# Nanobody variants against the Rho-binding antiterminator

The target is the bacterial Rho-binding antiterminator.

Target sequence: MNATYQSYRPINCEFHDLLEDLATARRLTRVAYLDDAGTMRRGDGVITDVYARQGEEFLSMDSGETIRLDRLVEVHGQTLASFGNADGCAL

The binder is a 117-residue nanobody, numbered sequentially rather than by an antibody scheme.

Starting sequence: QLQLVESGGGLVQAGGSLRLSCTASGSTRRMGWFRQGPGKEREFVAVISVGSGFTYYVDSVKGRFTISRDNAKNTLYLQMNSLKSEDTAVYYCAARSADPLVKEPYWGKGTRVTVSS

Predicted complex (target, then binder):
């Protein structure tokens, strides 16, 4: 059975900044993301941390959920796709 | 105004090494290196996030280049090893201000790297 893991690609840096700002403000935030099976998940909560581990970046929600940043679809009304190419995240 | 001053460029033989430096005049949340080769568009090389220490590299330099930062000196480095002729470019330091209200990145004037065969 083939692994479904995909190598992490950094997200657009302005989108990353939005995540950090929302976490710092402890703002109630609507989040949509793709889970491991590729299924769209949605939830409301507070982003409690934005961090790096082993070359990948994650956020944690107050629910205990941990989401790899490149699986995000929409956060706080902003879609990841609208911020440009994920491969172009430099600044 | 955030100012970025690069140094360390020069002429080097293929297979050689150089270390680029970039000193920032103010607080940053993210710093990186870009390069522009002759007749090419500017391309991303490497980035480091100041808070988390996260680093990311373009595939063509992975294993050869190392980005790092000295917080006390507010200085960004790029250690370039095993240099190839295709690494010839003007290398630009870039940074995002730590001020969340400032959206535009800042750029240095660049430092030239020439790799001869």

The target site combines an acidic helical stretch from Cys13 to Thr24, strand residues between Thr48 and Glu57, and loop residues including Tyr8, Pro10 and the terminal Leu91. All structures and outcomes here are computational: a prediction, not an assay, decides each ranking.

## Step 1: Y56F + A94L

With Y56F + A94L, predicted affinity for the target decreases. Binder Tyr56 originally rests against target Pro10, and Ala94 grazes target Leu91. The variant cannot be placed reliably, so neither the lost hydroxyl nor the added bulk can be singled out. The start remains the running best.

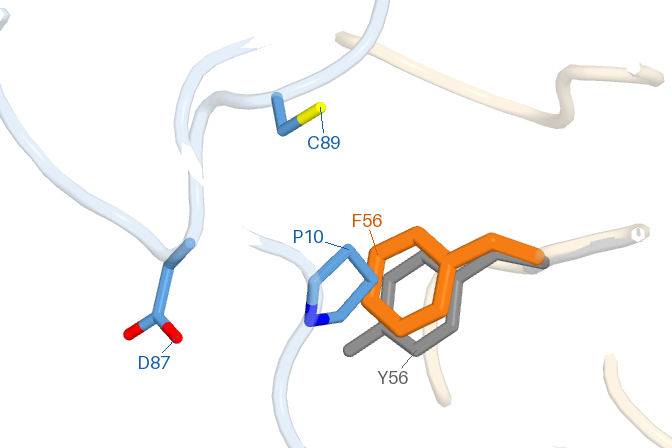
Y56F overlaid on the earlier pose near target Pro10, Asp87 and Cys89, with the old side chain gray, the new one orange and target residues blue. Only one of the repeated predictions is pictured each time, with dashes for its possible hydrogen bonds; the text counts only contacts that most of the models share.

## Step 2: F54S

Introduced into this binder, F54S is a predicted setback for binding. Binder Phe54 lies against target Tyr8, Pro10, Ala52 and Glu57. Serine is probably too small and polar to cover that patch, although the variant's pose is uncertain. Phe54 stays.

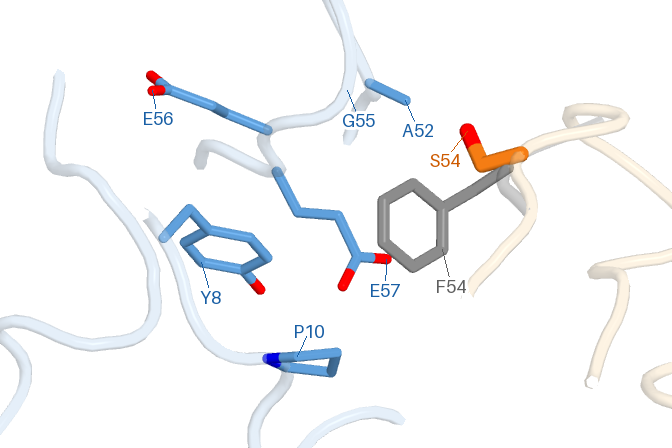
F54S overlaid on the earlier pose, near target Tyr8, Pro10, Ala52 and Glu57.

## Step 3: G51S + P105D

In the prediction, G51S + P105D appears to boost binding. Binder Gly51 has no steady partner, whereas Ser51 hydrogen-bonds to target Glu20. Binder Asp105 settles against target Leu91, which proline only brushes. Elsewhere, binder Arg29 gains a salt bridge to target Glu20, and Arg30 hydrogen-bonds to the backbone of target Leu91 as binder Arg96 leaves that residue. Either mutation could be responsible, and both carry forward.

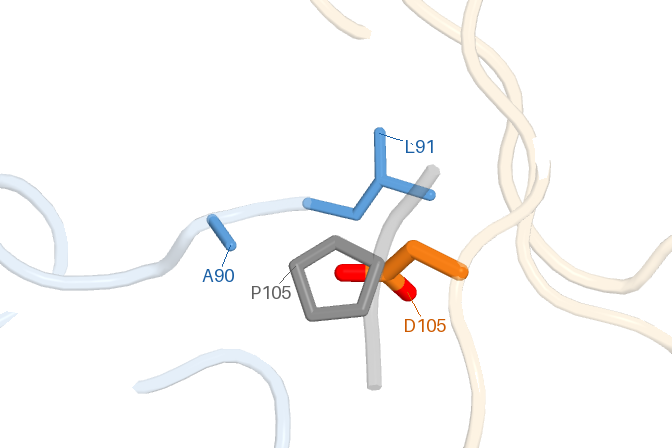
P105D beside target Ala90 and Leu91.

## Step 4: S51R

The modelled complex bearing S51R is likely much tighter than with the running best. Serine's hydrogen bond to target Glu20 gives way to an arginine that lies along Glu20, hydrogen-bonds to target Thr24 and forms a salt bridge with target Asp49. Its length and positive charge plausibly let it span helix and strand. Arg51 is kept.

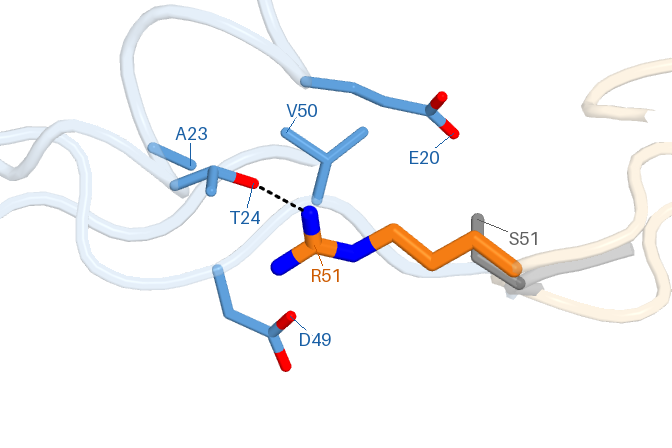
S51R among target Glu20, Thr24 and Asp49.

## Step 5: R30K

Against the running best, R30K is predicted to leave a far poorer binder. Binder Arg30 touches target Cys13 and Leu91 and pairs with Asp17, while lysine instead hydrogen-bonds to target His16. The salt bridge from binder Arg96 to target Glu14 also disappears. Charge alone seems insufficient here, perhaps because arginine's reach and broad guanidinium group matter. Arg30 stays.

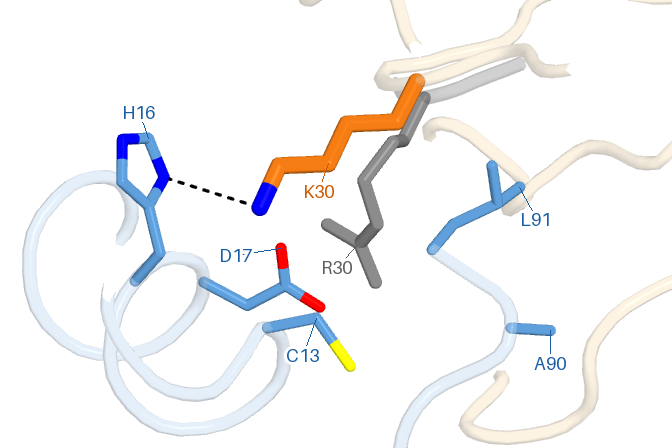
R30K near target Cys13, His16, Asp17 and Leu91.

## Step 6: R29K + S49M

The R29K + S49M variant is computed to be a stronger binder than the running best. Binder Ser49 hardly reaches the target, but Met49 fits against target Cys13 and His16. Binder Lys29 keeps the salt bridge to target Asp21 and gives up those to Asp17 and Glu20. Binder Arg30 now pairs with target Glu14 and presses against Asp17, while binder Pro100 meets target Asp21. Methionine may fill a gap, but its effect is not isolated. Both mutations carry forward.

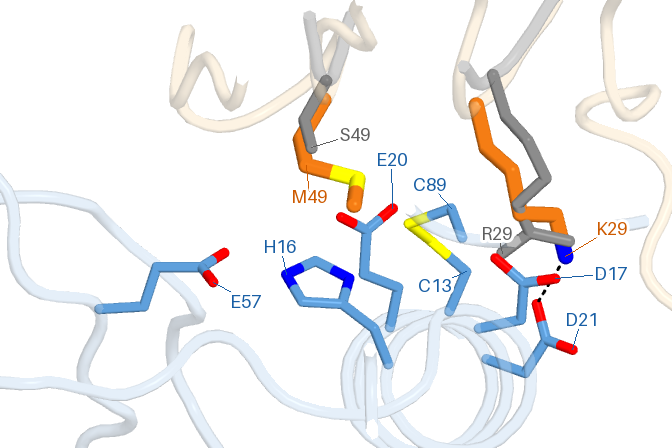
R29K + S49M near target Cys13, His16, Asp17 and Asp21.

## Step 7: F54H + D105V

With F54H + D105V, affinity is expected to fall sharply. Binder His54 retains target Glu57 but loses Tyr8, Pro10 and Ala52, while binder Val105 still touches target Leu91. A smaller, more polar ring may cover the patch poorly, though either mutation could contribute. Neither is kept.

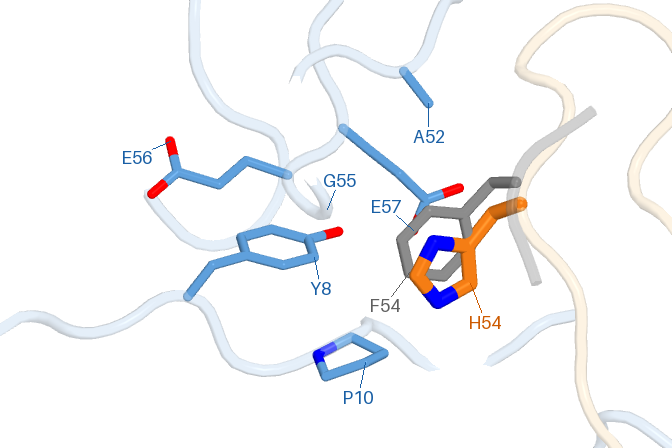
F54H near target Tyr8, Pro10, Ala52 and Glu57.

## Step 8: R30G + Y56V

Introduced together, R30G + Y56V are a large predicted setback. Glycine removes the side chain that pairs with target Glu14 and Asp17, and valine removes the ring resting on target Pro10. Both losses could matter, but no dependable pose emerges. The running best stands.

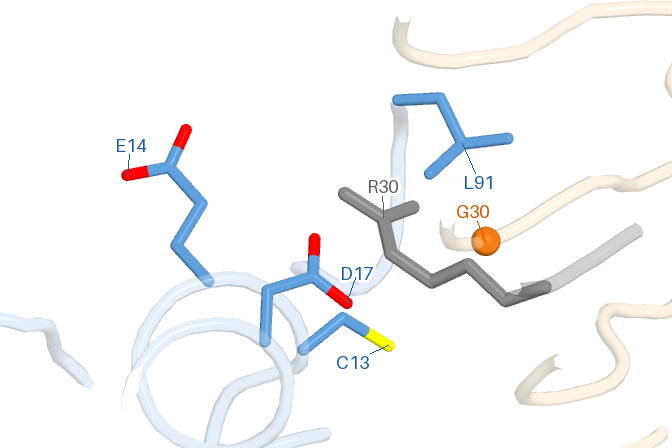
R30G near target Cys13, Glu14 and Asp17.

## Step 9: M49V + F54N

As modelled, M49V + F54N appears to compromise binding severely. Valine is shorter than the methionine that reaches target Cys13 and His16, and asparagine lacks the ring that covers target Tyr8 and Pro10. Lost packing is only an inference, since the variant's placement is unresolved. Both mutations are dropped.

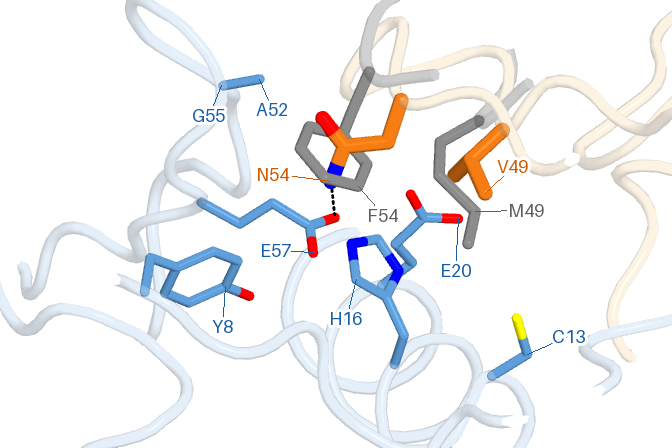
M49V + F54N near target Tyr8, Cys13, His16 and Glu57.

## Step 10: R96K

The predicted complex bearing R96K is about as tight as with the running best. Binder Arg96 forms salt bridges with target Glu14 and Asp17, and lysine keeps the one to Glu14. The link to Asp17 therefore looks dispensable from this position. Arg96 stays.

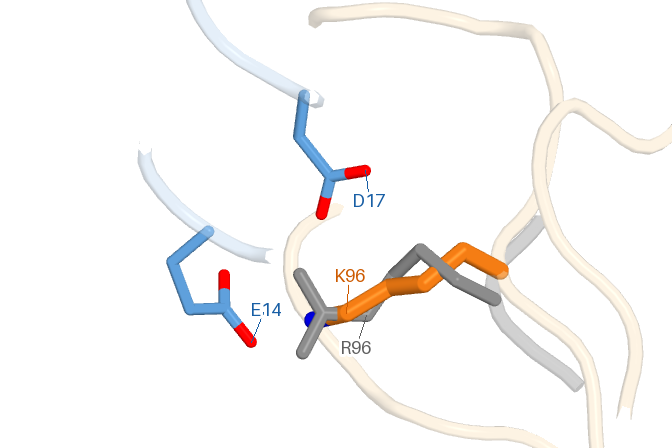
R96K beside target Glu14 and Asp17.

## Step 11: S52Y + D105Y

Against the running best, S52Y + D105Y is predicted to give a much poorer binder. Binder Ser52 sits against target Tyr51, whereas Tyr52 meets target Glu20 and Val50 in a shifted pose. Binder Tyr105 stays on target Leu91, but binder Arg51 loses its salt bridge to target Asp49. The added bulk may push the binder out of register. Neither mutation is kept.

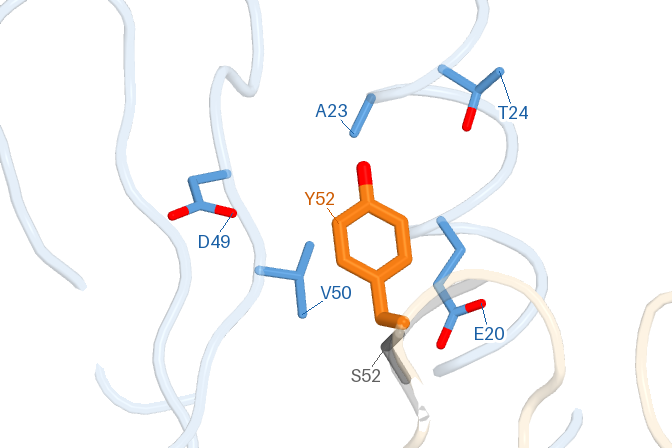
S52Y near target Glu20, Asp49 and Val50, with the old binder overlaid on the new pose.

## Step 12: R30Y + Y56N

The R30Y + Y56N variant is computed to bind far more weakly than the running best. Binder Tyr30 touches target Cys13 and Cys89 but, being uncharged, cannot replace the salt bridges to Glu14 and Asp17. Binder Asn56 still meets target Pro10, which makes the lost charge the likelier cause, though unproven. Both are dropped.

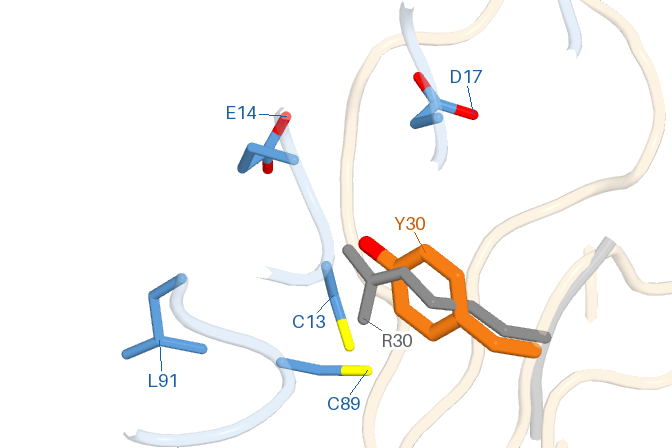
R30Y among target Cys13, Glu14, Asp17 and Cys89.

## Step 13: R30G

With R30G alone, predicted affinity drops steeply. Glycine cannot reproduce arginine's packing against target Cys13 or its salt bridges to Glu14 and Asp17, and the variant has no well-defined pose. This mutation is thus damaging even without the Y56V of step 8. Arg30 stays.

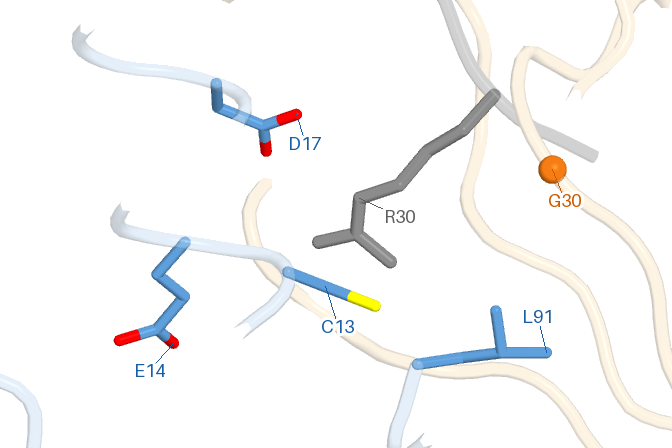
R30G beside target Cys13, Glu14, Asp17 and Leu91.

## Step 14: F54H + Y56K

In this binder, F54H + Y56K is a major setback for predicted binding. Binder Lys56 keeps target Pro10, adds Cys13 and Cys89, and hydrogen-bonds to the backbone of target Ile11. Binder His54 again holds only target Glu57. The new contacts apparently do not make up for replacing both rings, and the running best stands.

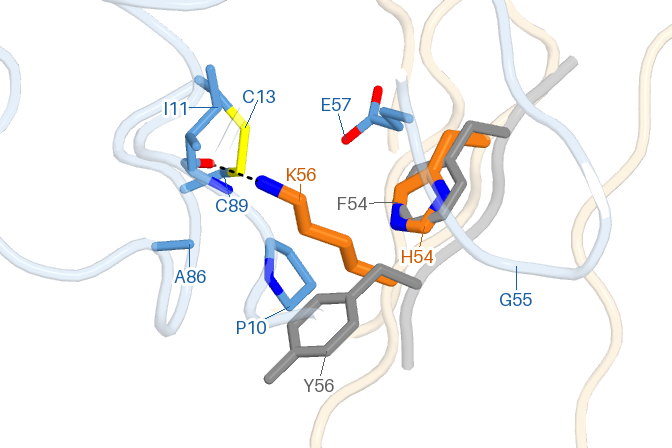
F54H + Y56K near target Pro10, Ile11, Cys13, Glu57 and Cys89.

## Step 15: S52I + D105V

In the prediction, S52I + D105V appears to compromise binding heavily. The new side chains keep their respective target partners, Tyr51 and Leu91. Elsewhere, binder Lys29 switches its salt bridge from target Asp21 to Asp17, and binder Arg51 lifts off target Glu20. These rearrangements do not clearly explain so large a loss. Neither mutation is kept.

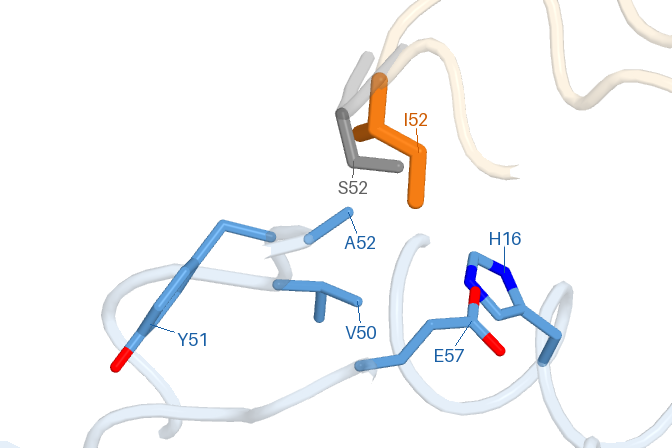
S52I near target Val50, Tyr51 and Glu57.

## Step 16: Y56E + R96G

The modelled complex bearing Y56E + R96G is likely far looser than with the running best. The binder gives up its ring against target Pro10 and a side chain paired with target Glu14 and Asp17. A more negative binder may suit this acidic site poorly, but the pose is too uncertain to tell. Both are dropped.

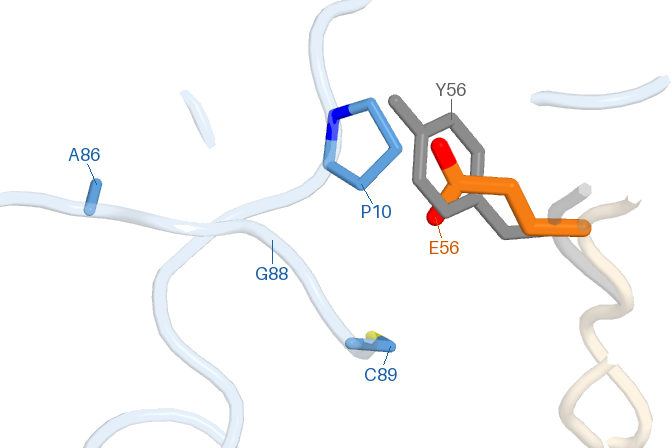
Y56E near target Pro10, Ala86 and Cys89.

## Step 17: F54L + Y56F

Against the running best, F54L + Y56F is predicted to leave a much poorer binder. Binder Leu54 keeps target Pro10 and Glu57 but loses Tyr8 and Ala52. Binder Phe56 spreads from target Pro10 onto Cys13, Ala86 and Cys89. Leucine may be a poor substitute for a flat ring, although the missing tyrosine hydroxyl could also matter. Neither is kept.

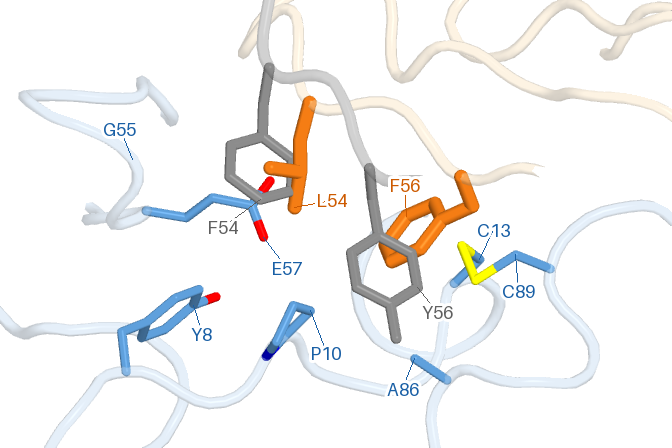
F54L + Y56F among target Tyr8, Pro10, Cys13, Glu57 and Cys89.

## Step 18: R51G + D105P

The R51G + D105P variant is expected to bind far more weakly than the running best. Both positions return to their starting residues. Binder Gly51 only skims target Glu20 and Val50 and cannot pair with Asp49, while binder Pro105 still meets target Leu91. Step 4 suggests that losing arginine explains much of this. The running best stands.

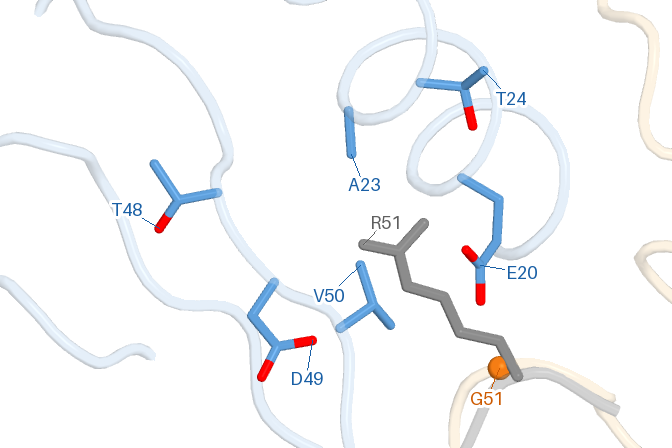
R51G near target Glu20, Asp49 and Val50.

## Step 19: P100H + D105L

With P100H + D105L, predicted affinity decreases greatly. Binder positions 100 and 105 still touch target Asp21 and Leu91, respectively. However, binder Lys29 trades its salt bridge with target Asp21 for one with Asp17, and binder Arg30 loses its bridge to target Glu14. The cost may therefore be indirect. Neither mutation is kept.

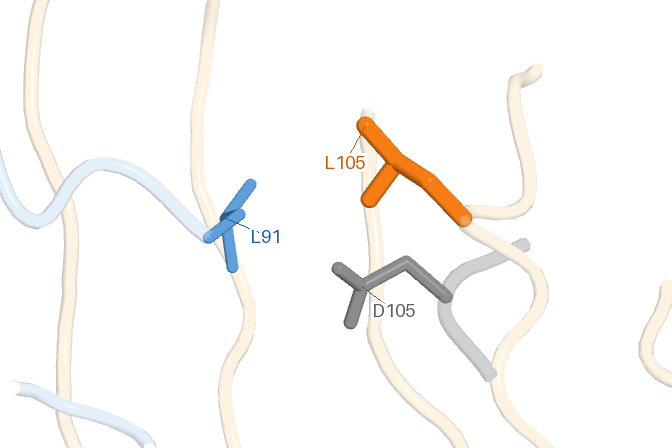
D105L beside target Leu91.

## Final design: R29K + S49M + G51R + P105D

The overall best is the variant from step 6. It is predicted to bind far better than the start, with moderate confidence in its modelled interface.

Final sequence: QLQLVESGGGLVQAGGSLRLSCTASGSTKRMGWFRQGPGKEREFVAVIMVRSGFTYYVDSVKGRFTISRDNAKNTLYLQMNSLKSEDTAVYYCAARSADPLVKEDYWGKGTRVTVSS

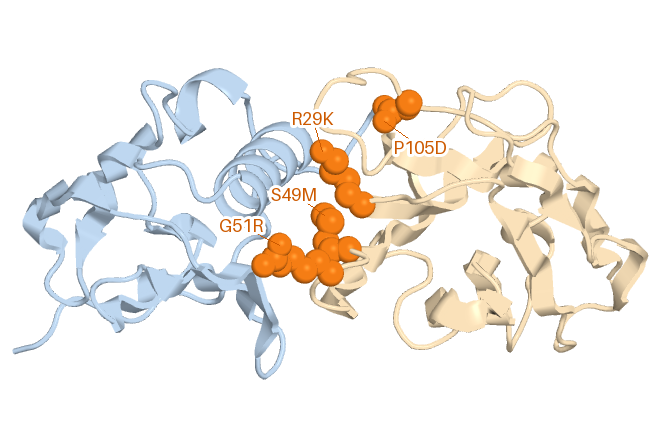
The final complex, with the target pale blue, the binder pale orange and the side chains that differ from the start as orange spheres.

## What this target wants

The predictions favor long, positive binder side chains facing the target's acidic residues. Single mutations support binder Arg51, which reaches target Asp49, and binder Arg30, which pairs with target Glu14 and Asp17. Lysine serves poorly at binder position 30 but is tolerated at 96.

They also favor binder Phe54 across target Tyr8, Pro10, Ala52 and Glu57. Binder Met49 against target Cys13 and His16, Lys29 against target Asp21, and Asp105 against target Leu91 belong to the best combination, though none is tested alone.

The predictions disfavor replacing binder Arg30 or Phe54, or shortening Arg51. Variants that enlarge binder Ser52, replace Tyr56 or make position 105 hydrophobic also rank lower, but always alongside another mutation, so those cautions are less certain.